The target is a plasmid stabilization protein from the Bacteroidota/Chlorobiota group.

Target sequence: MKEVQWTETAKKTLQETSDFILELWNSNVNDGFVEQLEYRINQLQNNPELGTAFQNTQIRKLVIHKTVSLFYTNTPKYIKLLVIWDNRQNSDKLLDKLTDANKR

Starting binder sequence: SVDLEGMSLEELKAKAKEVIKEVDEAIEELKKKAEESEEPYEYELIIENLNDAKEELRALKTPEDLRASIEFTLDFLKMN

Modelled complex:
Amino acid sequence: MKEVQWTETAKKTLQETSDFILELWNSNVNDGFVEQLEYRINQLQNNPELGTAFQNTQIRKLVIHKTVSLFYTNTPKYIKLLVIWDNRQNSDKLLDKLTDANKR
Amino acid sequence: SVDLEGMSLEELKAKAKEVIKEVDEAIEELKKKAEESEEPYEYELIIENLNDAKEELRALKTPEDLRASIEFTLDFLKMN
């Protein structure tokens, strides 16, 4: 299984997404989101090319939950997690976060 | 819960086609809801993610990957 590295931006956006789910719904929905995220990350470790290319870049998008997606890159050494994102949010903010997360 | 562990590659491919049909039916239902909604954007985003799930199922070639993505897609359909 290929190694995974969490960027600081991915950690922050995970917490923000979880907080959003807990505020709008409940802990059962949040637990489901967390379980799906863990499941999909494990699947990526066995198939790093699972996600779809995002905007013709090296960044890939993987569906996690409803409107929530994981953005990552497959580097030679590891899978680099960049952003966890509810796509209902402003896409300009997503691009900024991806740029910050993908520094190197 | 469907028992995918006992399925052969050919059985998993057949199951994936069945699940893709279920996704297509869900997409058609969501399209109708979007046409009737004052805020269609969320439905359109869910449809986009369902289309991604279909493409994933069509591209996978191993039993392990097919089992995992079939289970994920079925769970996705239940949540919506």

All structures and binding outcomes here are computed predictions, not laboratory measurements.

Problem: Could mutating the binder's Glu42 to Gln and Ser69 to His boost affinity for the target?

Solution: No, predicted binding falls, so the starting design stays. In helix 2, neutral Gln42 gives up a salt bridge with target Arg88. In helix 3, His69 hydrogen bonds to target Arg40 instead of Gln43. Either mutation could be responsible.

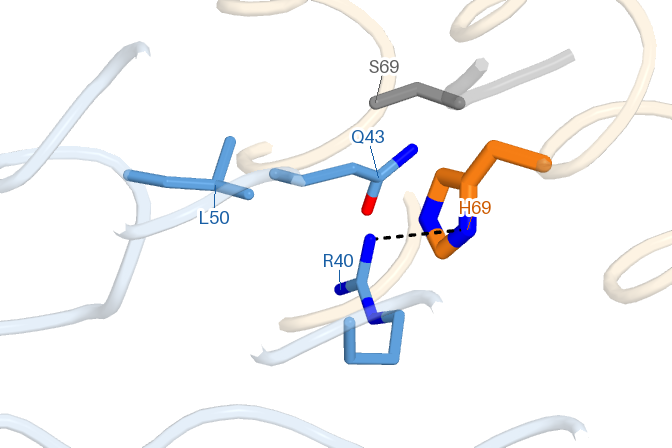
Ser69 to His, with the old side chain gray, the new one orange, and target Arg40, Gln43 and Leu50 blue. Dashes in these pictures mark polar contacts in a single prediction; some don't hold up in repeat predictions, and the text doesn't count them.

Problem: Before it goes on the order sheet, does Phe72 to Asn hurt binding?

Solution: Yes, predicted binding suffers greatly. The binder's Phe72, in helix 3, rests against target Gln36, Arg40, Val63 and Ile64. The variant cannot be placed reliably on the target, which suggests that a small polar amide is a poor substitute for the large nonpolar ring.

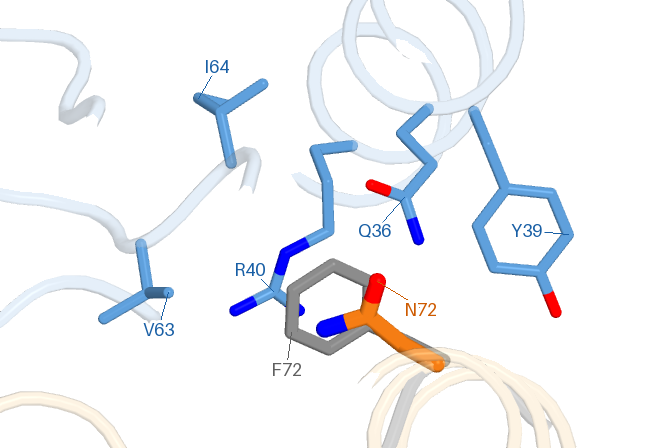
Phe72 to Asn, laid onto the earlier design's pose, with target Gln36, Tyr39, Arg40, Val63 and Ile64.

Problem: Is the Ala59 to Arg variant a stronger binder?

Solution: Yes, it is predicted to be stronger, and Arg59 is carried forward. Alanine at this helix 2 position has no lasting contact with the target, whereas arginine hydrogen bonds to the backbone of target Leu50. Its length probably lets it reach a loop that alanine cannot. The binder's Ile46 and Phe76 also gain contacts with target Lys66 and His65, respectively.

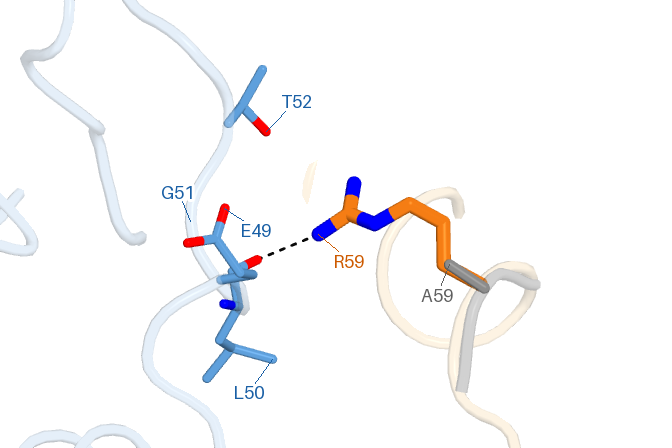
Ala59 to Arg, with target Glu49, Leu50, Gly51 and Thr52.

Problem: Does the Ser69 to Thr variant show enhanced affinity over the best design so far?

Solution: No, computed affinity is diminished, and the binder keeps serine. Both side chains hydrogen bond to target Gln43, so the contacts do not explain the loss. Threonine's extra methyl group may fit poorly here.

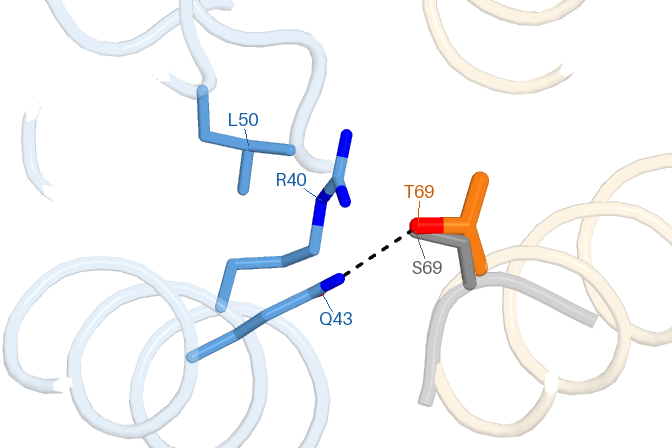
Ser69 to Thr, with target Arg40, Gln43 and Leu50.

Problem: In your view, does Ile46 to Val make the binder stick better?

Solution: No, modelled binding stays roughly where it was, and Ile46 remains. This helix 2 isoleucine lies against target Lys66, while the shorter valine only grazes target Lys66 and Thr67. The extra carbon appears to contribute little.

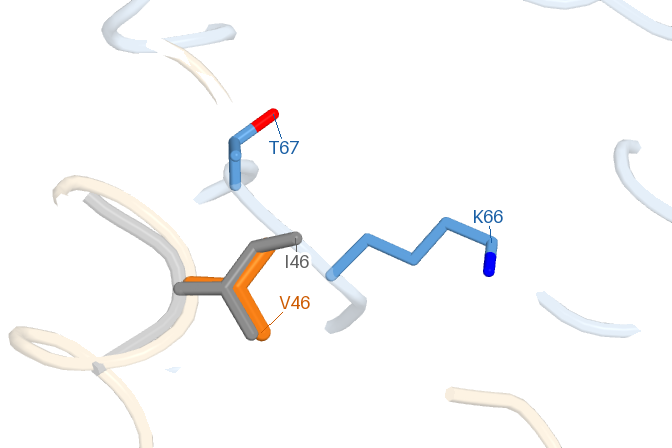
Ile46 to Val, with target Lys66 and Thr67.

Problem: After Asn49 to Leu, does the binder attach better than before?

Solution: No, it is expected to attach far less well. From helix 2, Asn49 touches target Val63 and hydrogen bonds to the backbone of target Lys66. The variant yields no trustworthy bound arrangement. Leucine is similar in size but its side chain cannot hydrogen bond, so the amide is probably what matters.

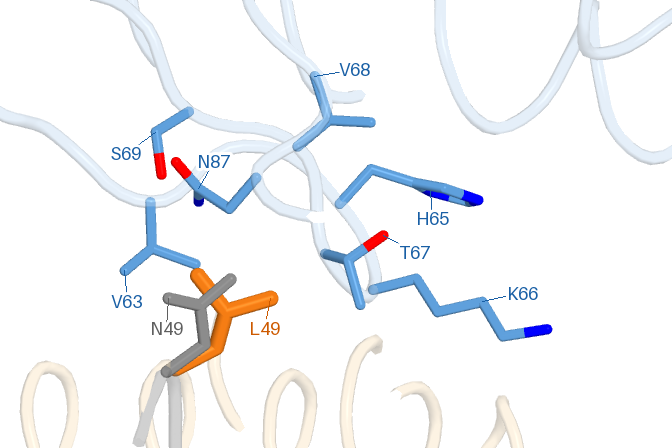
Asn49 to Leu, laid onto the earlier design's pose, with target Val63, Lys66, Val68 and Asn87.

Problem: Could Met79 to Glu boost the binder's affinity?

Solution: No, predicted binding stays level, and Met79 is kept. Near the end of helix 3, methionine's packing against target His65 and Lys66 gives way to a hydrogen bond with His65, while the binder's Phe76 loses contact with that histidine. The gain and losses may cancel.

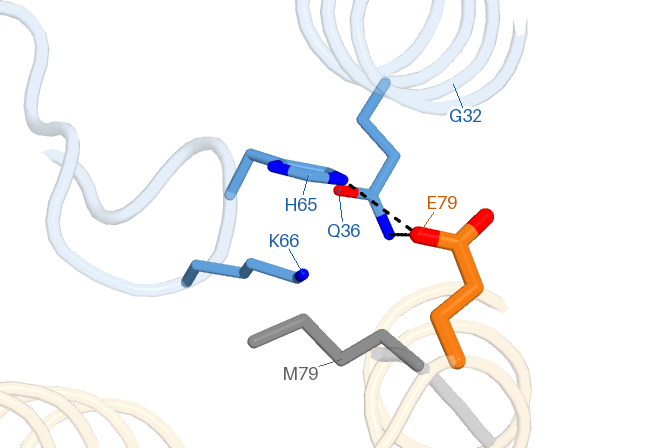
Met79 to Glu, with target Gln36, His65 and Lys66.

Problem: Before we order a binder combining Asn49 to Leu with Asp75 to Glu, does the pair hurt binding?

Solution: Yes, computed binding suffers severely, and again no dependable complex emerges. Asp75, in helix 3, only brushes target Gln36 beforehand. Since Leu49 alone does great harm in an earlier round, it is the likely cause, and Glu75 does not rescue it.

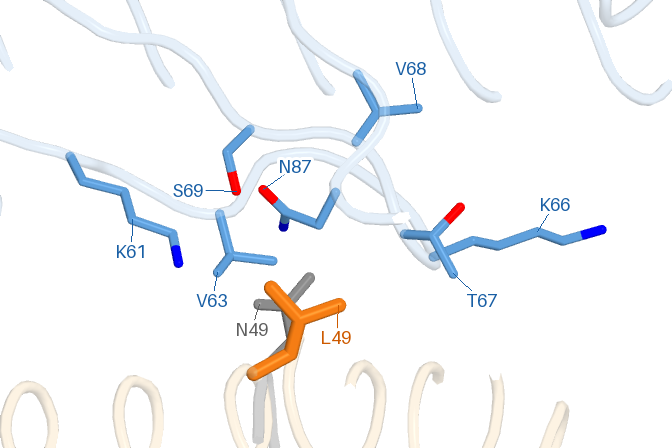
Asn49 to Leu, with target Lys61, Val63, Lys66 and Asn87.

Problem: Is the Glu64 to Asp variant a stronger binder?

Solution: No, it is predicted to bind about as well, so Glu64 stays. This helix 3 glutamate hardly reaches target Asn46, and the shorter aspartate has no consistent partner. The binder's Ile46 also loses contact with target Lys66, apparently at little cost.

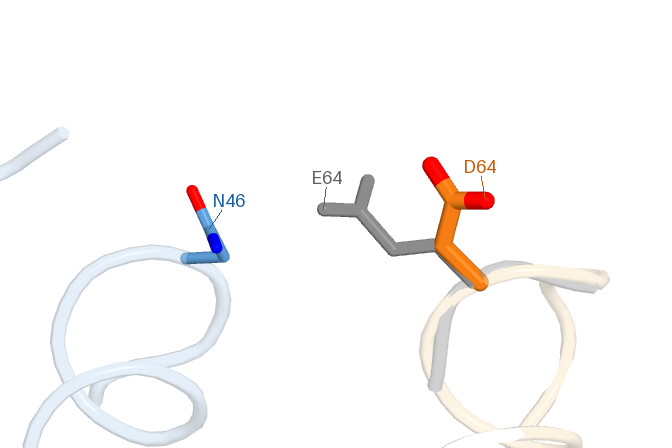
Glu64 to Asp, with target Asn46.

Problem: Does the Ala53 to Leu variant show enhanced affinity over the best design so far?

Solution: Yes, modelled affinity is enhanced, and Leu53 joins Arg59 in the binder. Alanine here in helix 2 makes no sustained contact, but leucine reaches target Val63. It probably extends the nonpolar packing that the binder's Phe72 and Phe76 provide around that valine. The binder's Tyr41 also comes to rest on target Arg88.

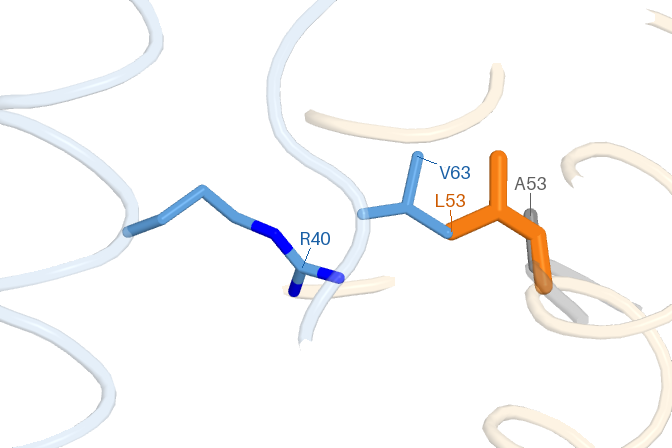
Ala53 to Leu, with target Arg40 and Val63.

Problem: Would you say Asn80 to Tyr makes the binder stick better?

Solution: No, predicted binding is roughly unchanged, and Asn80 remains. At the binder's tail, either residue only skims target Lys66, so the ring seems to find little to cover. Elsewhere, the binder's Met79 trades target Gln36 for Lys66, and its Tyr41 leaves target Arg88.

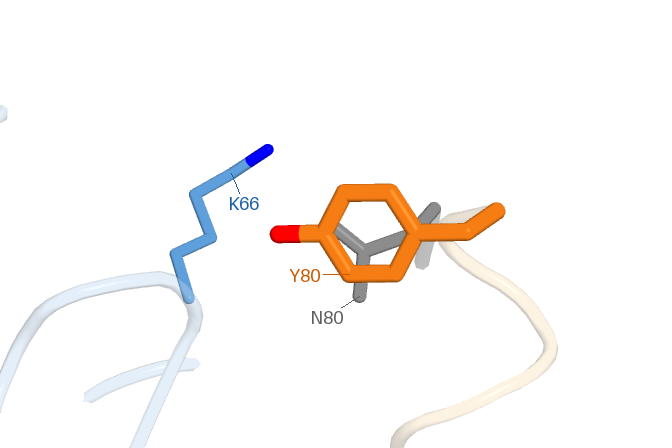
Asn80 to Tyr, with target Lys66.

Problem: After Leu53 to Asp and Phe76 to Ile, does the binder attach better?

Solution: No, it is expected to attach much less well. Asp53 scarcely meets target Arg40 and Val63. In helix 3, Phe76 spans target Val63, His65 and Lys66, but Ile76 retains only His65. Both mutations strip nonpolar cover from that valine, a plausible cause, though this round cannot separate their effects.

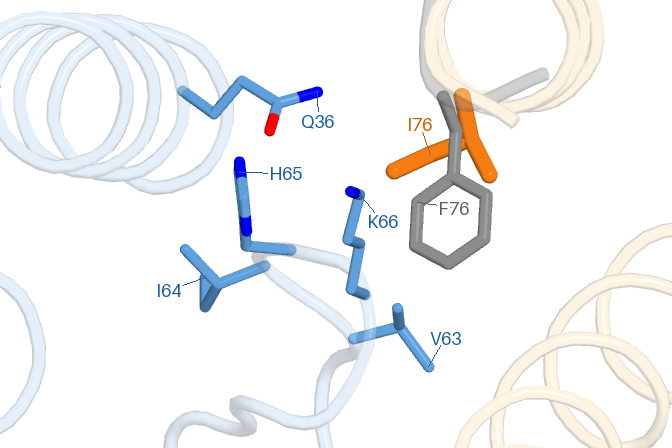
Phe76 to Ile, with target Val63, His65 and Lys66.

Problem: Could Tyr41 to Ile together with Leu45 to Ala boost the binder's affinity?

Solution: Yes, predicted binding rises, and both helix 2 mutations are carried forward. Ile41 still leans on target Arg88. Ala45 keeps leucine's contacts with target Thr67, Asn87 and Arg88, and its backbone now hydrogen bonds to Asn87. The binder's Glu48 gains a salt bridge with target Lys61 and contact with Asn87, while its Asn49 bonds to the backbone of target Val68. Smaller side chains may let the helix settle closer, but neither mutation is tested alone.

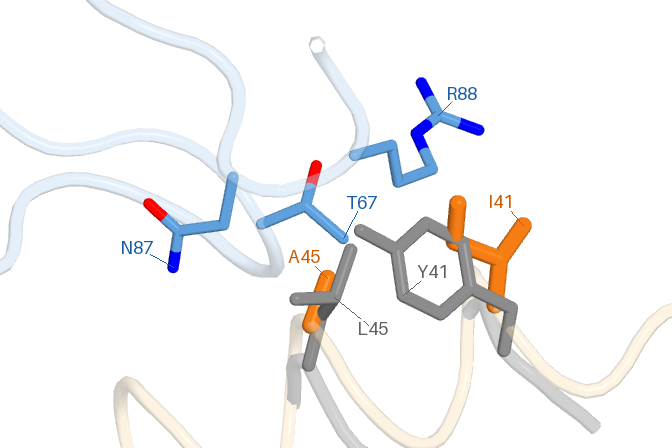
Leu45 to Ala and Tyr41 to Ile, with target Thr67, Asn87 and Arg88.

Problem: Before the binder mutations Ala45 to Thr and Leu53 to Glu go on the order sheet, do they hurt binding?

Solution: Yes, modelled binding suffers badly, and neither is kept. Thr45 preserves the packing but loses the backbone hydrogen bond to target Asn87, and the previous round's gains at binder Glu48 and Asn49 disappear. Glu53 still touches target Val63 and adds a salt bridge with Arg40. Crowding at position 45, a charge beside the valine, or both may outweigh that bridge.

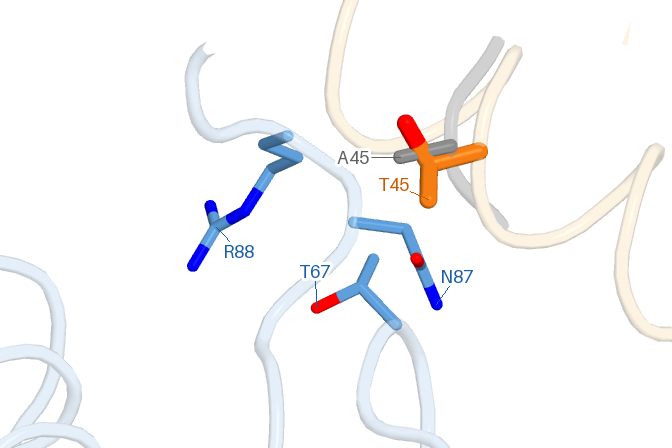
Ala45 to Thr, with target Thr67, Asn87 and Arg88.

Problem: Is the Phe72 to Asp variant a stronger binder?

Solution: No, it is predicted to be far weaker. Aspartate forms a salt bridge with target Arg40 but forfeits the ring's packing across target Gln36, Tyr39, Arg40, Val63 and Ile64. The binder's Ala68 and Ser69 also lose their hydrogen bonds to target Tyr39 and Gln43, respectively. As with asparagine, the likely trouble is missing nonpolar bulk.

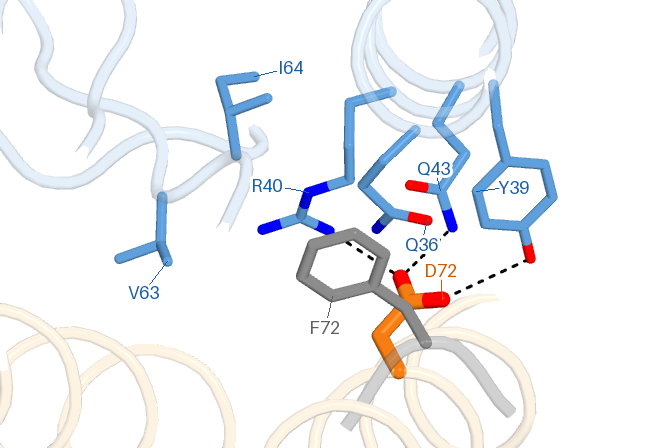
Phe72 to Asp, with target Gln36, Tyr39, Arg40, Val63 and Ile64.

Problem: Do Glu56 to Tyr and Leu60 to Thr enhance affinity over the best design so far?

Solution: No, computed affinity is sharply diminished, and both are dropped. In the binder's helix 2, Glu56 pairs with target Arg40 and lies against Leu50, whereas uncharged tyrosine loses the salt bridge and only grazes that leucine. In the following binder loop, Leu60 also contacts target Leu50, but Thr60 does not. Either loss could contribute.

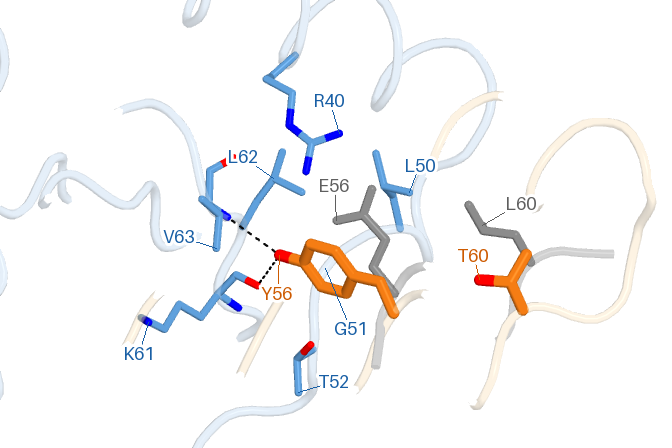
Glu56 to Tyr and Leu60 to Thr, with target Arg40, Leu50 and nearby residues.

The best design overall carries Tyr41 to Ile, Leu45 to Ala, Ala53 to Leu and Ala59 to Arg, and is predicted to bind far better than the starting binder.

Final binder sequence: SVDLEGMSLEELKAKAKEVIKEVDEAIEELKKKAEESEEPIEYEAIIENLNDLKEELRRLKTPEDLRASIEFTLDFLKMN

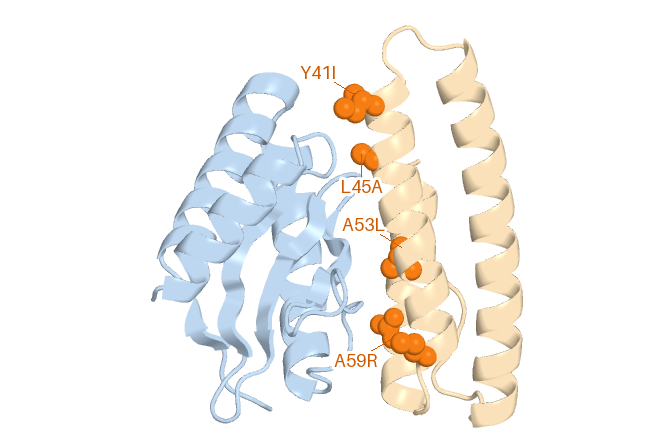
The whole final complex, with the target pale blue, the binder pale orange, and side chains that differ from the start as orange spheres.

Against this target, the predictions favor a nonpolar core around target Val63, supplied by the binder's Leu53, Phe72 and Phe76. Beside it, they favor an amide at binder position 49, which hydrogen bonds to the backbone of target Lys66 and Val68. Single mutations make the strongest case for keeping Phe72 and Asn49.

Around that core, the favored binder has a long hydrogen bond donor, Arg59, reaching the target's Leu50 loop, and a small Ser69 facing target Gln43. Paired mutations give less direct support for binder Ile41 and a small Ala45 beside target Asn87 and Arg88, an acidic Glu56 opposite target Arg40, and a nonpolar Leu60 on target Leu50.

The predictions argue against small polar residues at binder position 72, leucine at 49, extra bulk at 69 and probably acids at 53. A new salt bridge with target Arg40 is not expected to repay the loss of a nonpolar side chain from the core.